# Reshaping a minibinder against a Teratosphaeriaceae ABM domain-containing protein

Our target was an ABM domain-containing protein from Teratosphaeriaceae.

Target sequence: MAALMCTRPLRQFSIPPTPSIRSPSYRSIQIRPLLTTHKMSNQEVHIIAIIYPEPGKKADRLKELLKPMCKDVHSKEDYTLSYIMTEQLDSENPDIVMIETYKDKDAATRHTKEPHFKELFGTFEKEGLMRQPPYLAQTTSKAGFERDRKFFS

Starting binder: DPGALVVRIRIDGEDIQLDIWAPSPLPEEGERELIHLARMRAGAPILRMYVRSLARRFYPELADGEIDAESVEEDGVTETTATIRPPPQ

The two are predicted to dock like this:
């Protein structure tokens, strides 16, 4: 509140929040939390990321970059519980499926702000290693079991 | 810039605002992709890739445009913006 109440004149004059005149089409969408956010029994967050490599040498390069990335996550992110690069079976140009688990939602967000994350995806873009942007799903556990086979719901 | 595609995701706690400025209305498919990214709280690297993809699919004059993306955090509010502009003449 104090920083915003101290008003910076240049900020008020330089950038309008809605530049409707500058662009012919403008859409503003408020995204509200869904009503499933009451007290949750499991705060861990899972990420499924599907990475779509260009075929051939570019796919090889992409996978070789992901290996040290996995090492960096393991050594530098104590909040990341699991981070696994997996490869599609029985495909001529396999997609890569990252299976990740973070201790909570803030950890999942923090992961995307890490220097090694930014460097990796910067390299993916610069070298044109992906044929399309990644698919991303952020989830929480609802029912099942893990390797210990202890059932939960 | 009336020729640019600009996408901004503003995150204030659980409140997320998605703003889209474009040369013409973004098709529903593209809007759904951006809503999904906003729910995922996607940062600048991912948003940049999606904005380039949208430009290539829906805005031919932007397909080879120069793209900038940044994320700024101030007072607990995160604002991520990606902009793609027509190439220089």

Every structure and outcome you will meet here was predicted by computer, and none was measured at the bench.

## 1. I16V and E74Y

The predicted effect of I16V with E74Y on binding was essentially nil, so the starting binder remained our template, the best design so far. In the binder's second strand, valine kept isoleucine's backbone hydrogen bonds to target Q30 and I31 and still leaned against I31. Position 74, in the third strand, had no lasting contact either way.

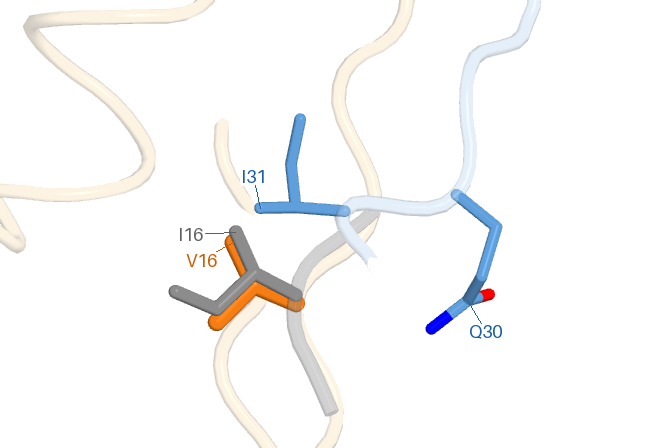
I16V beside target Q30 and I31, with the old side chain gray, the new one orange and target residues blue. Throughout, dashed lines are the polar contacts of just the one model drawn; the text counts only contacts that most of the models share.

## 2. Q17R and S71E

Relative to the template, Q17R with S71E was predicted to favor complex formation, and this mutant became the new template. In the second strand, arginine preserved glutamine's hydrogen bond to target S28. In the third, where serine had no lasting contact, E71 just reached target K113. Opposite charges may have helped, but we could not separate the two substitutions.

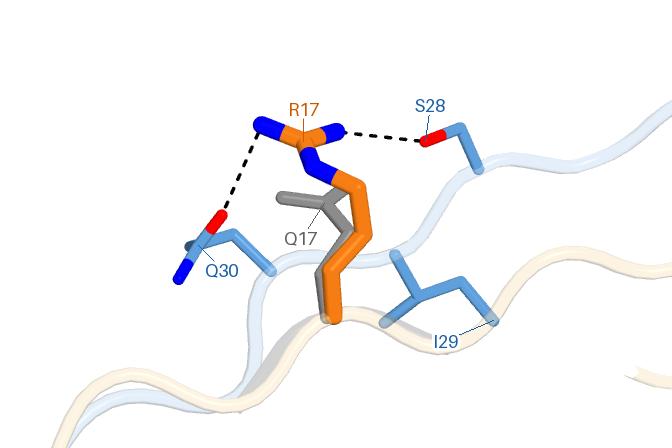
Q17R with target S28, I29 and Q30.

## 3. P23N and P45M

As for P23N with P45M, the mutant was modelled to bind about as tightly as the template, which we kept. Loop position 23 only grazed the target before and after. In the second helix, P45 had rested against target K118, whereas methionine reached F121 and G122. The pose shifted and binder I46 lost target F121, so contacts seem to have been traded rather than added.

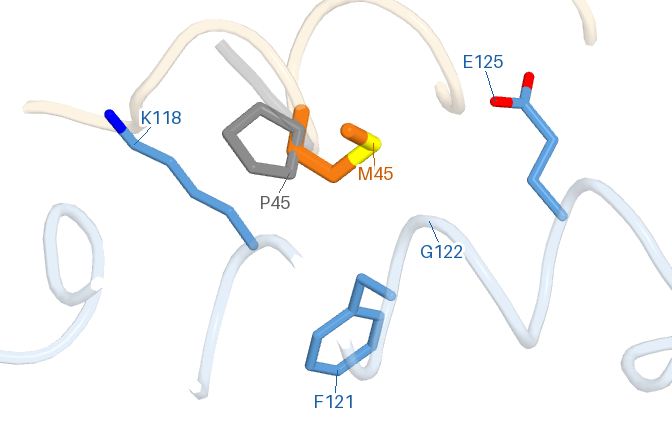
P45M with target K118, F121, G122 and E125.

## 4. A38M and Y50W

In the model, A38M with Y50W probably lowered affinity, and neither was kept. In the first helix, methionine pressed against target I29 and I31, where alanine had only brushed I31, while binder I16 lost some of its hold on Q30 and I31. In the second helix, tryptophan still covered target P133 but lost tyrosine's hydrogen bond to the P134 backbone. Crowding or that missing bond could have been responsible.

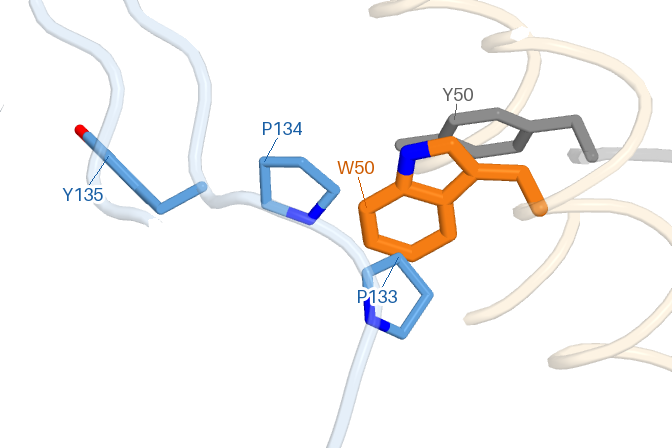
Y50W with target P133, P134 and Y135.

## 5. M49N and Y50F

With M49N and Y50F in place, affinity was expected to fall steeply, so the template stood. M49, in the second helix, had lain across target F121, M130 and P133; the shorter, polar asparagine kept only P133. Phenylalanine touched P133 and P134 but had no hydroxyl to offer the P134 backbone. This patch seemed to want both nonpolar reach and a hydrogen-bond donor, though their shares were unresolved.

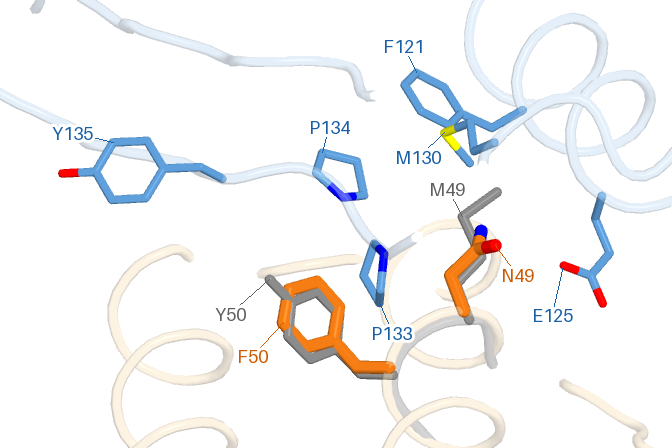
M49N and Y50F with target F121, E125, M130, P133, P134 and Y135.

## 6. E31Q and R48L

With E31Q and R48L, the modelled binder held the target about as firmly, and we kept the template. In the first helix, position 31 swapped its salt bridge to target R27 for a hydrogen bond and lost touch with I29. In the second, leucine still lay against target E125 but gave up arginine's salt bridge. Apparently neither charge pair was essential.

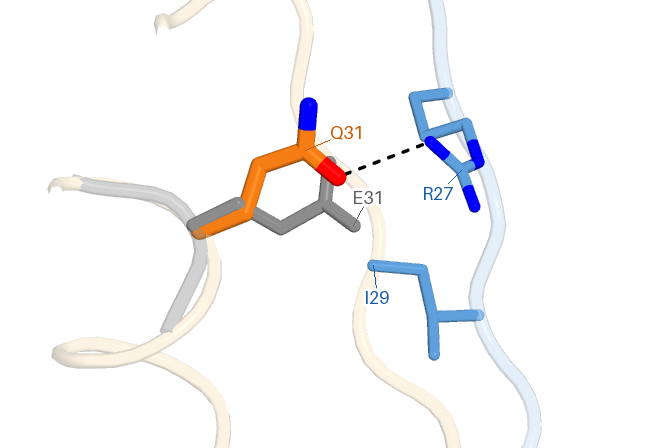
E31Q with target R27 and I29, the old binder superimposed on the new pose.

## 7. W21L and P45A

The computed effect of W21L with P45A was negligible, leaving the template unchanged. In the second strand, leucine kept tryptophan's contact with target Y26 and also met C6, suggesting that an aromatic ring was optional. A45 gave up proline's contact with target K118 and only skimmed F117 and F121.

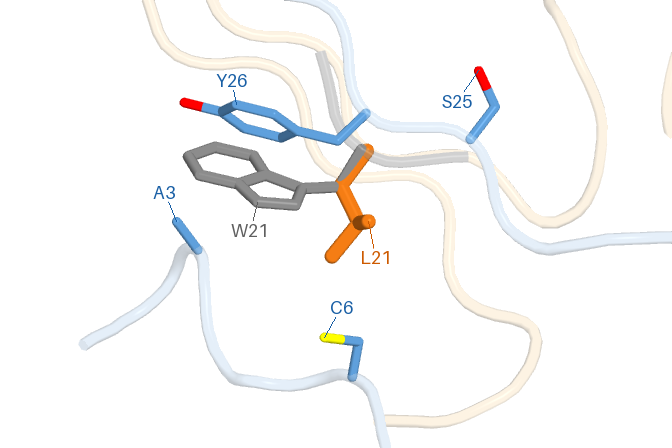
W21L with target A3, C6, S25 and Y26.

## 8. I46Y and E71K

Against the template, I46Y with E71K was predicted to strongly disfavor the complex, and both were dropped. I46, in the second helix, had sat against target F121; tyrosine met F117, P134 and L136 instead. K71 still grazed target K113, now with a like charge. An oversized ring or electrostatic repulsion could explain the result, and notice that touching more residues was no guarantee of improvement.

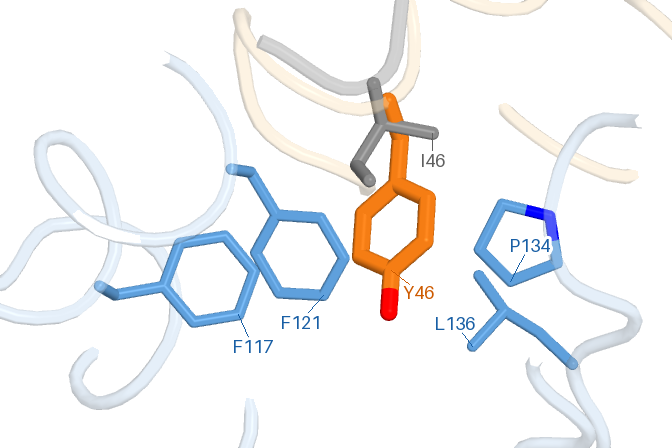
I46Y with target F117, F121, P134 and L136.

## 9. L18Y and R41K

Turning to L18Y with R41K, predicted binding was looser, so the template stayed. In the second strand, tyrosine kept leucine's backbone pairing and side-chain contact with target I29 and added I31, but binder I35 lost I29. The ring may have displaced its neighbor. In a binder loop, K41 settled against target T109, whereas arginine had sat near the like-charged K105; any relief was insufficient.

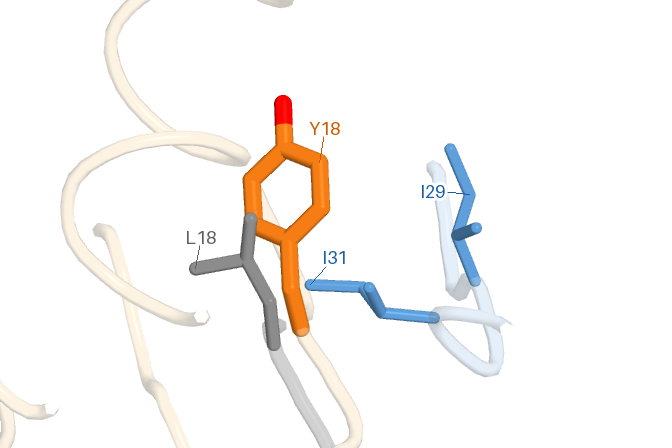
L18Y with target I29 and I31.

## 10. E31H and A38K

According to the model, E31H with A38K probably cut affinity sharply, and we discarded the pair. E31 had formed a salt bridge with target R27 and touched I29, while A38 had brushed I31. The mutant could not be placed reliably, so there were no new contacts to interpret. Since Q31 had been tolerated, charge loss alone seemed an unlikely cause; lysine beside nonpolar I31 was one suspect.

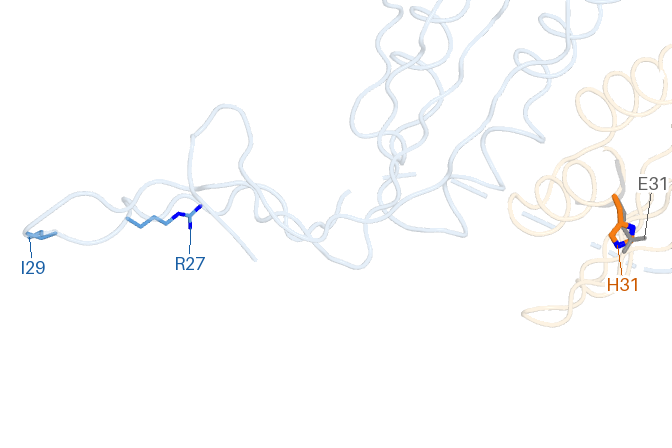
E31H with target R27 and I29.

## 11. L18A and I20V

Once the binder carried L18A and I20V, its expected affinity dropped a long way, and the template stood. Both strand positions kept their backbone hydrogen bonds, to target I29 and R27 respectively, but alanine lost leucine's side-chain contact with I29. Farther off, binder Y50 lost its bond to target P134. Backbone pairing apparently needed support from well-fitted side chains.

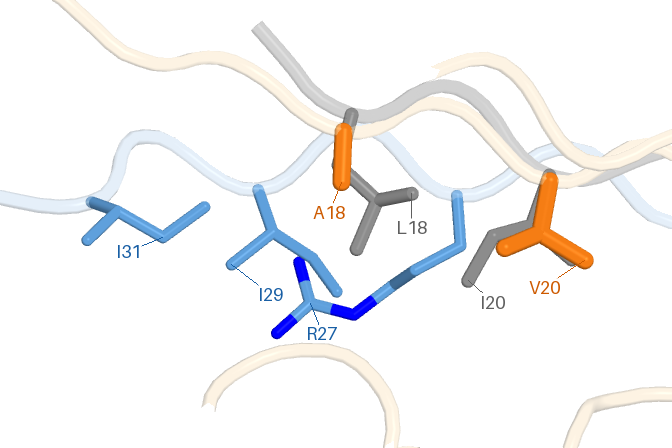
L18A and I20V with target R27, I29 and I31.

## 12. H36R and E74A

With H36R and E74A, the binder was predicted to hold the target more firmly, and this mutant became the template. In the first helix, arginine kept histidine's hydrogen bond to the target L136 backbone, and its longer side chain also lay along Y135 and hydrogen-bonded to it. Position 74 remained without a lasting contact, while binder E71 formed a salt bridge with target K113. Arginine was the likelier contributor, though it was not tested alone.

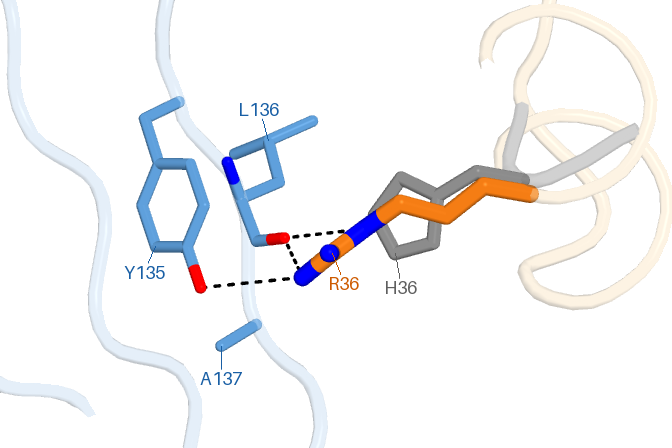
H36R with target Y135, L136 and A137.

## 13. I46D and R48N

The predicted effect of I46D with R48N was strongly unfavorable, and neither was retained. I46 had nestled against target F117 and L136; aspartate only skimmed these and T112. N48 lost arginine's contact and salt bridge with target E125. Since L48 had been tolerated without that bridge, I suspected the charge placed in a nonpolar patch, perhaps compounded by the shorter reach at 48.

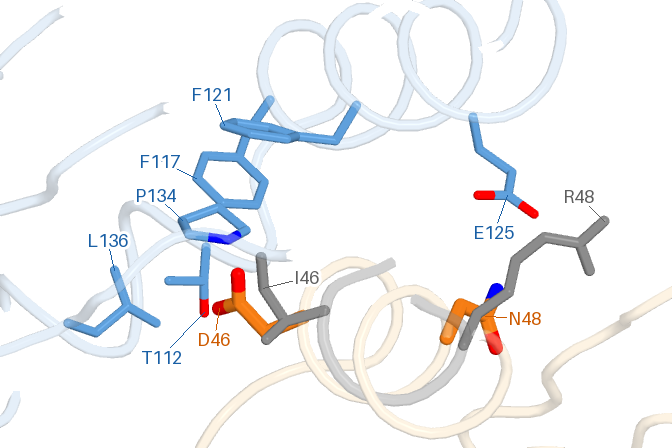
I46D and R48N with target T112, F117, F121, E125, P134 and L136.

## 14. P45T and E73D

Compared with the template, P45T with E73D appeared in the model to favor the complex, giving us a new template. Proline had touched target F117 and K118; threonine sat against F117 and F121, and binder I46 gained T112. In the third strand, D73 lost glutamate's faint contact with target K113. The helix may have seated better, but M45 had also reached F121 without a gain, so that contact alone did not explain it.

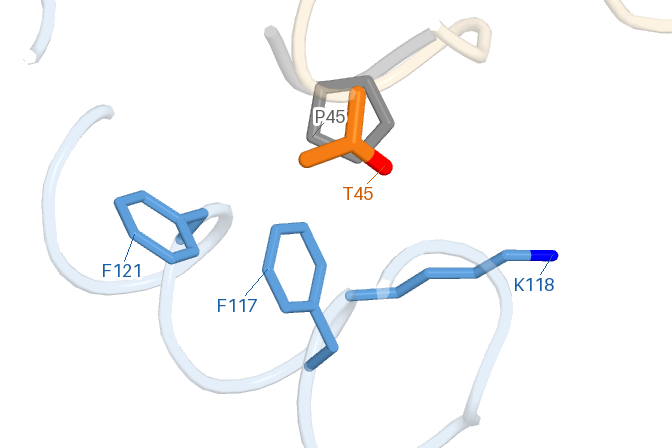
P45T with target F117, K118 and F121.

## 15. E14H and A22N

For E14H with A22N, modelled binding was looser, so we kept the template. Loop position 14 only grazed the target either way. In the second strand, asparagine kept alanine's backbone pairing with target S25 and added another hydrogen bond to it. However, binder P25 lost target S25, and binder R36 lost its hydrogen bond to Y135. The new bond may have come at its neighbors' expense.

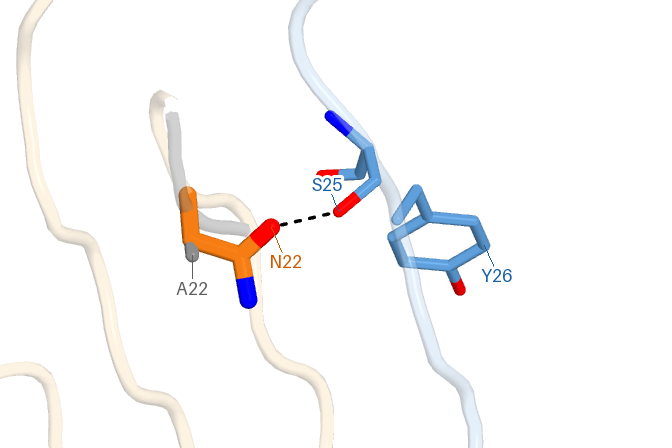
A22N with target S25 and Y26.

## 16. L18V and A38E

Per the prediction, L18V with A38E probably reduced affinity, and both were set aside. Valine kept the backbone pairing with target I29, but its side chain met I31 instead of I29. E38, like alanine, only brushed target I31, bringing a charge near a nonpolar residue. Binder I46 also lost target T112. A poorer fit around the two target isoleucines was a plausible cause.

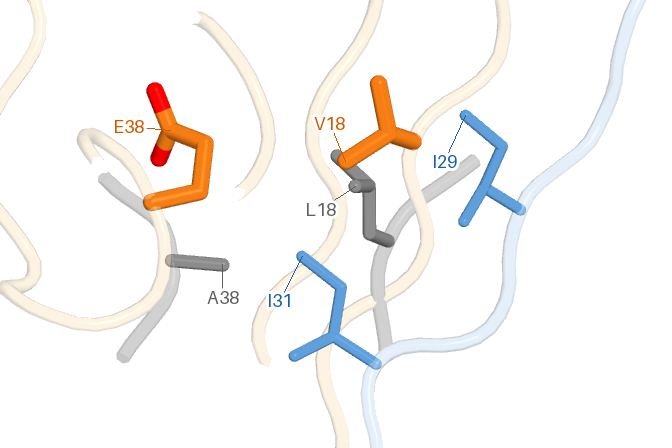
L18V and A38E with target I29 and I31.

## 17. S24P and R36H

With S24P and R36H installed, affinity was expected to fall, and the template remained. In a binder loop, proline leaned on target R22, where serine had only skimmed S23 and S25. Restoring H36 preserved the hydrogen bond to the target L136 backbone but gave up Y135. That strengthened the case for arginine, although the accompanying proline prevented a clean test.

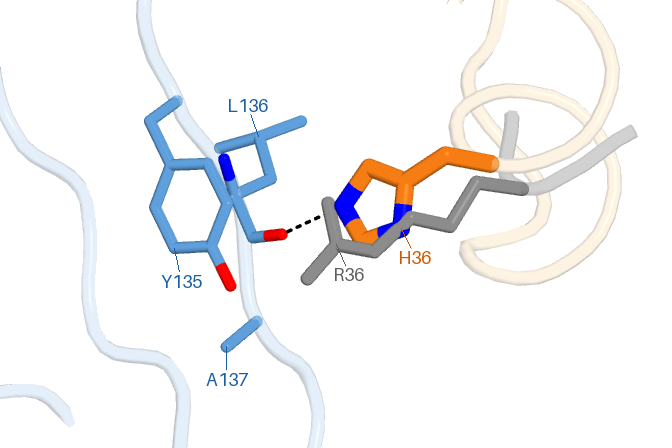
R36H with target Y135, L136 and A137.

## 18. D15Y and M49R

With D15Y and M49R, the modelled binder held the target far less firmly, so neither was kept. In the second strand, tyrosine met target P33, where aspartate had grazed Q30. R49 lay against target E125 and M130, abandoning methionine's contacts with F121 and P134, and binder I46 lost T112 and L136. As with asparagine, a polar side chain at 49 seemed ill suited to this nonpolar surface.

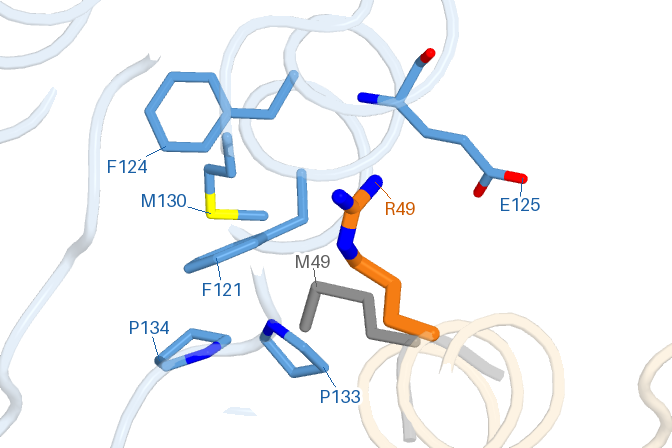
M49R with target F121, F124, E125, M130, P133 and P134.

## What this target wants from a binder

The best design came from mutant 14 and carried Q17R, H36R, P45T, S71E, E73D and E74A. Its predicted binding was far better than that of the starting binder, and its interface was modelled with confidence.

Final binder: DPGALVVRIRIDGEDIRLDIWAPSPLPEEGERELIRLARMRAGATILRMYVRSLARRFYPELADGEIDAEEVDADGVTETTATIRPPPQ

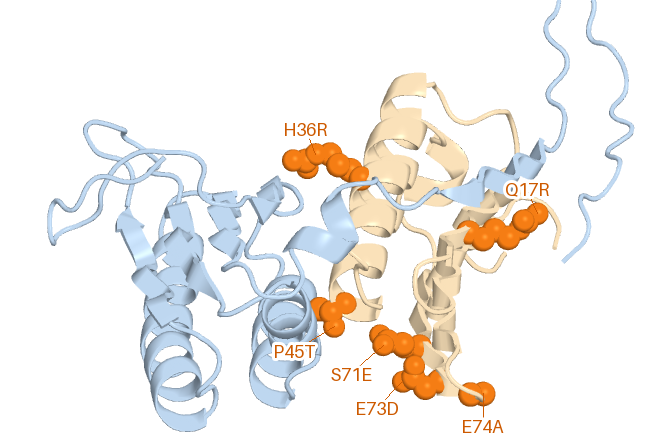
The whole final complex, with the target pale blue, the binder pale orange and side chains that differ from the start as orange spheres.

So what did the predictions favor? The foundation was a strand, binder residues 16 to 22, pairing its backbone with the target's S25 to I31 stretch. Leucine at 18, against target I29, and a small alanine at 38, near target I31, were favored: every mutant that replaced either fared worse.

The binder's helices covered the adjoining surface. There the predictions favored arginine at 36 for target Y135 and the L136 backbone, and threonine at 45 against F117 and F121. They preferred nonpolar I46 against F117 and L136, a long nonpolar M49 across F121 and P134, and Y50 with its hydroxyl available to the P134 backbone. At the rim, they favored an acid at 71 facing target K113, while the charges at 31 and 48 appeared negotiable.

Because substitutions came in pairs, these preferences remain inferences. The predictions argued against charged or polar side chains at 46 and 49, extra bulk at 18, 38 and 46, trimming L18, and giving up the tyrosine at 50.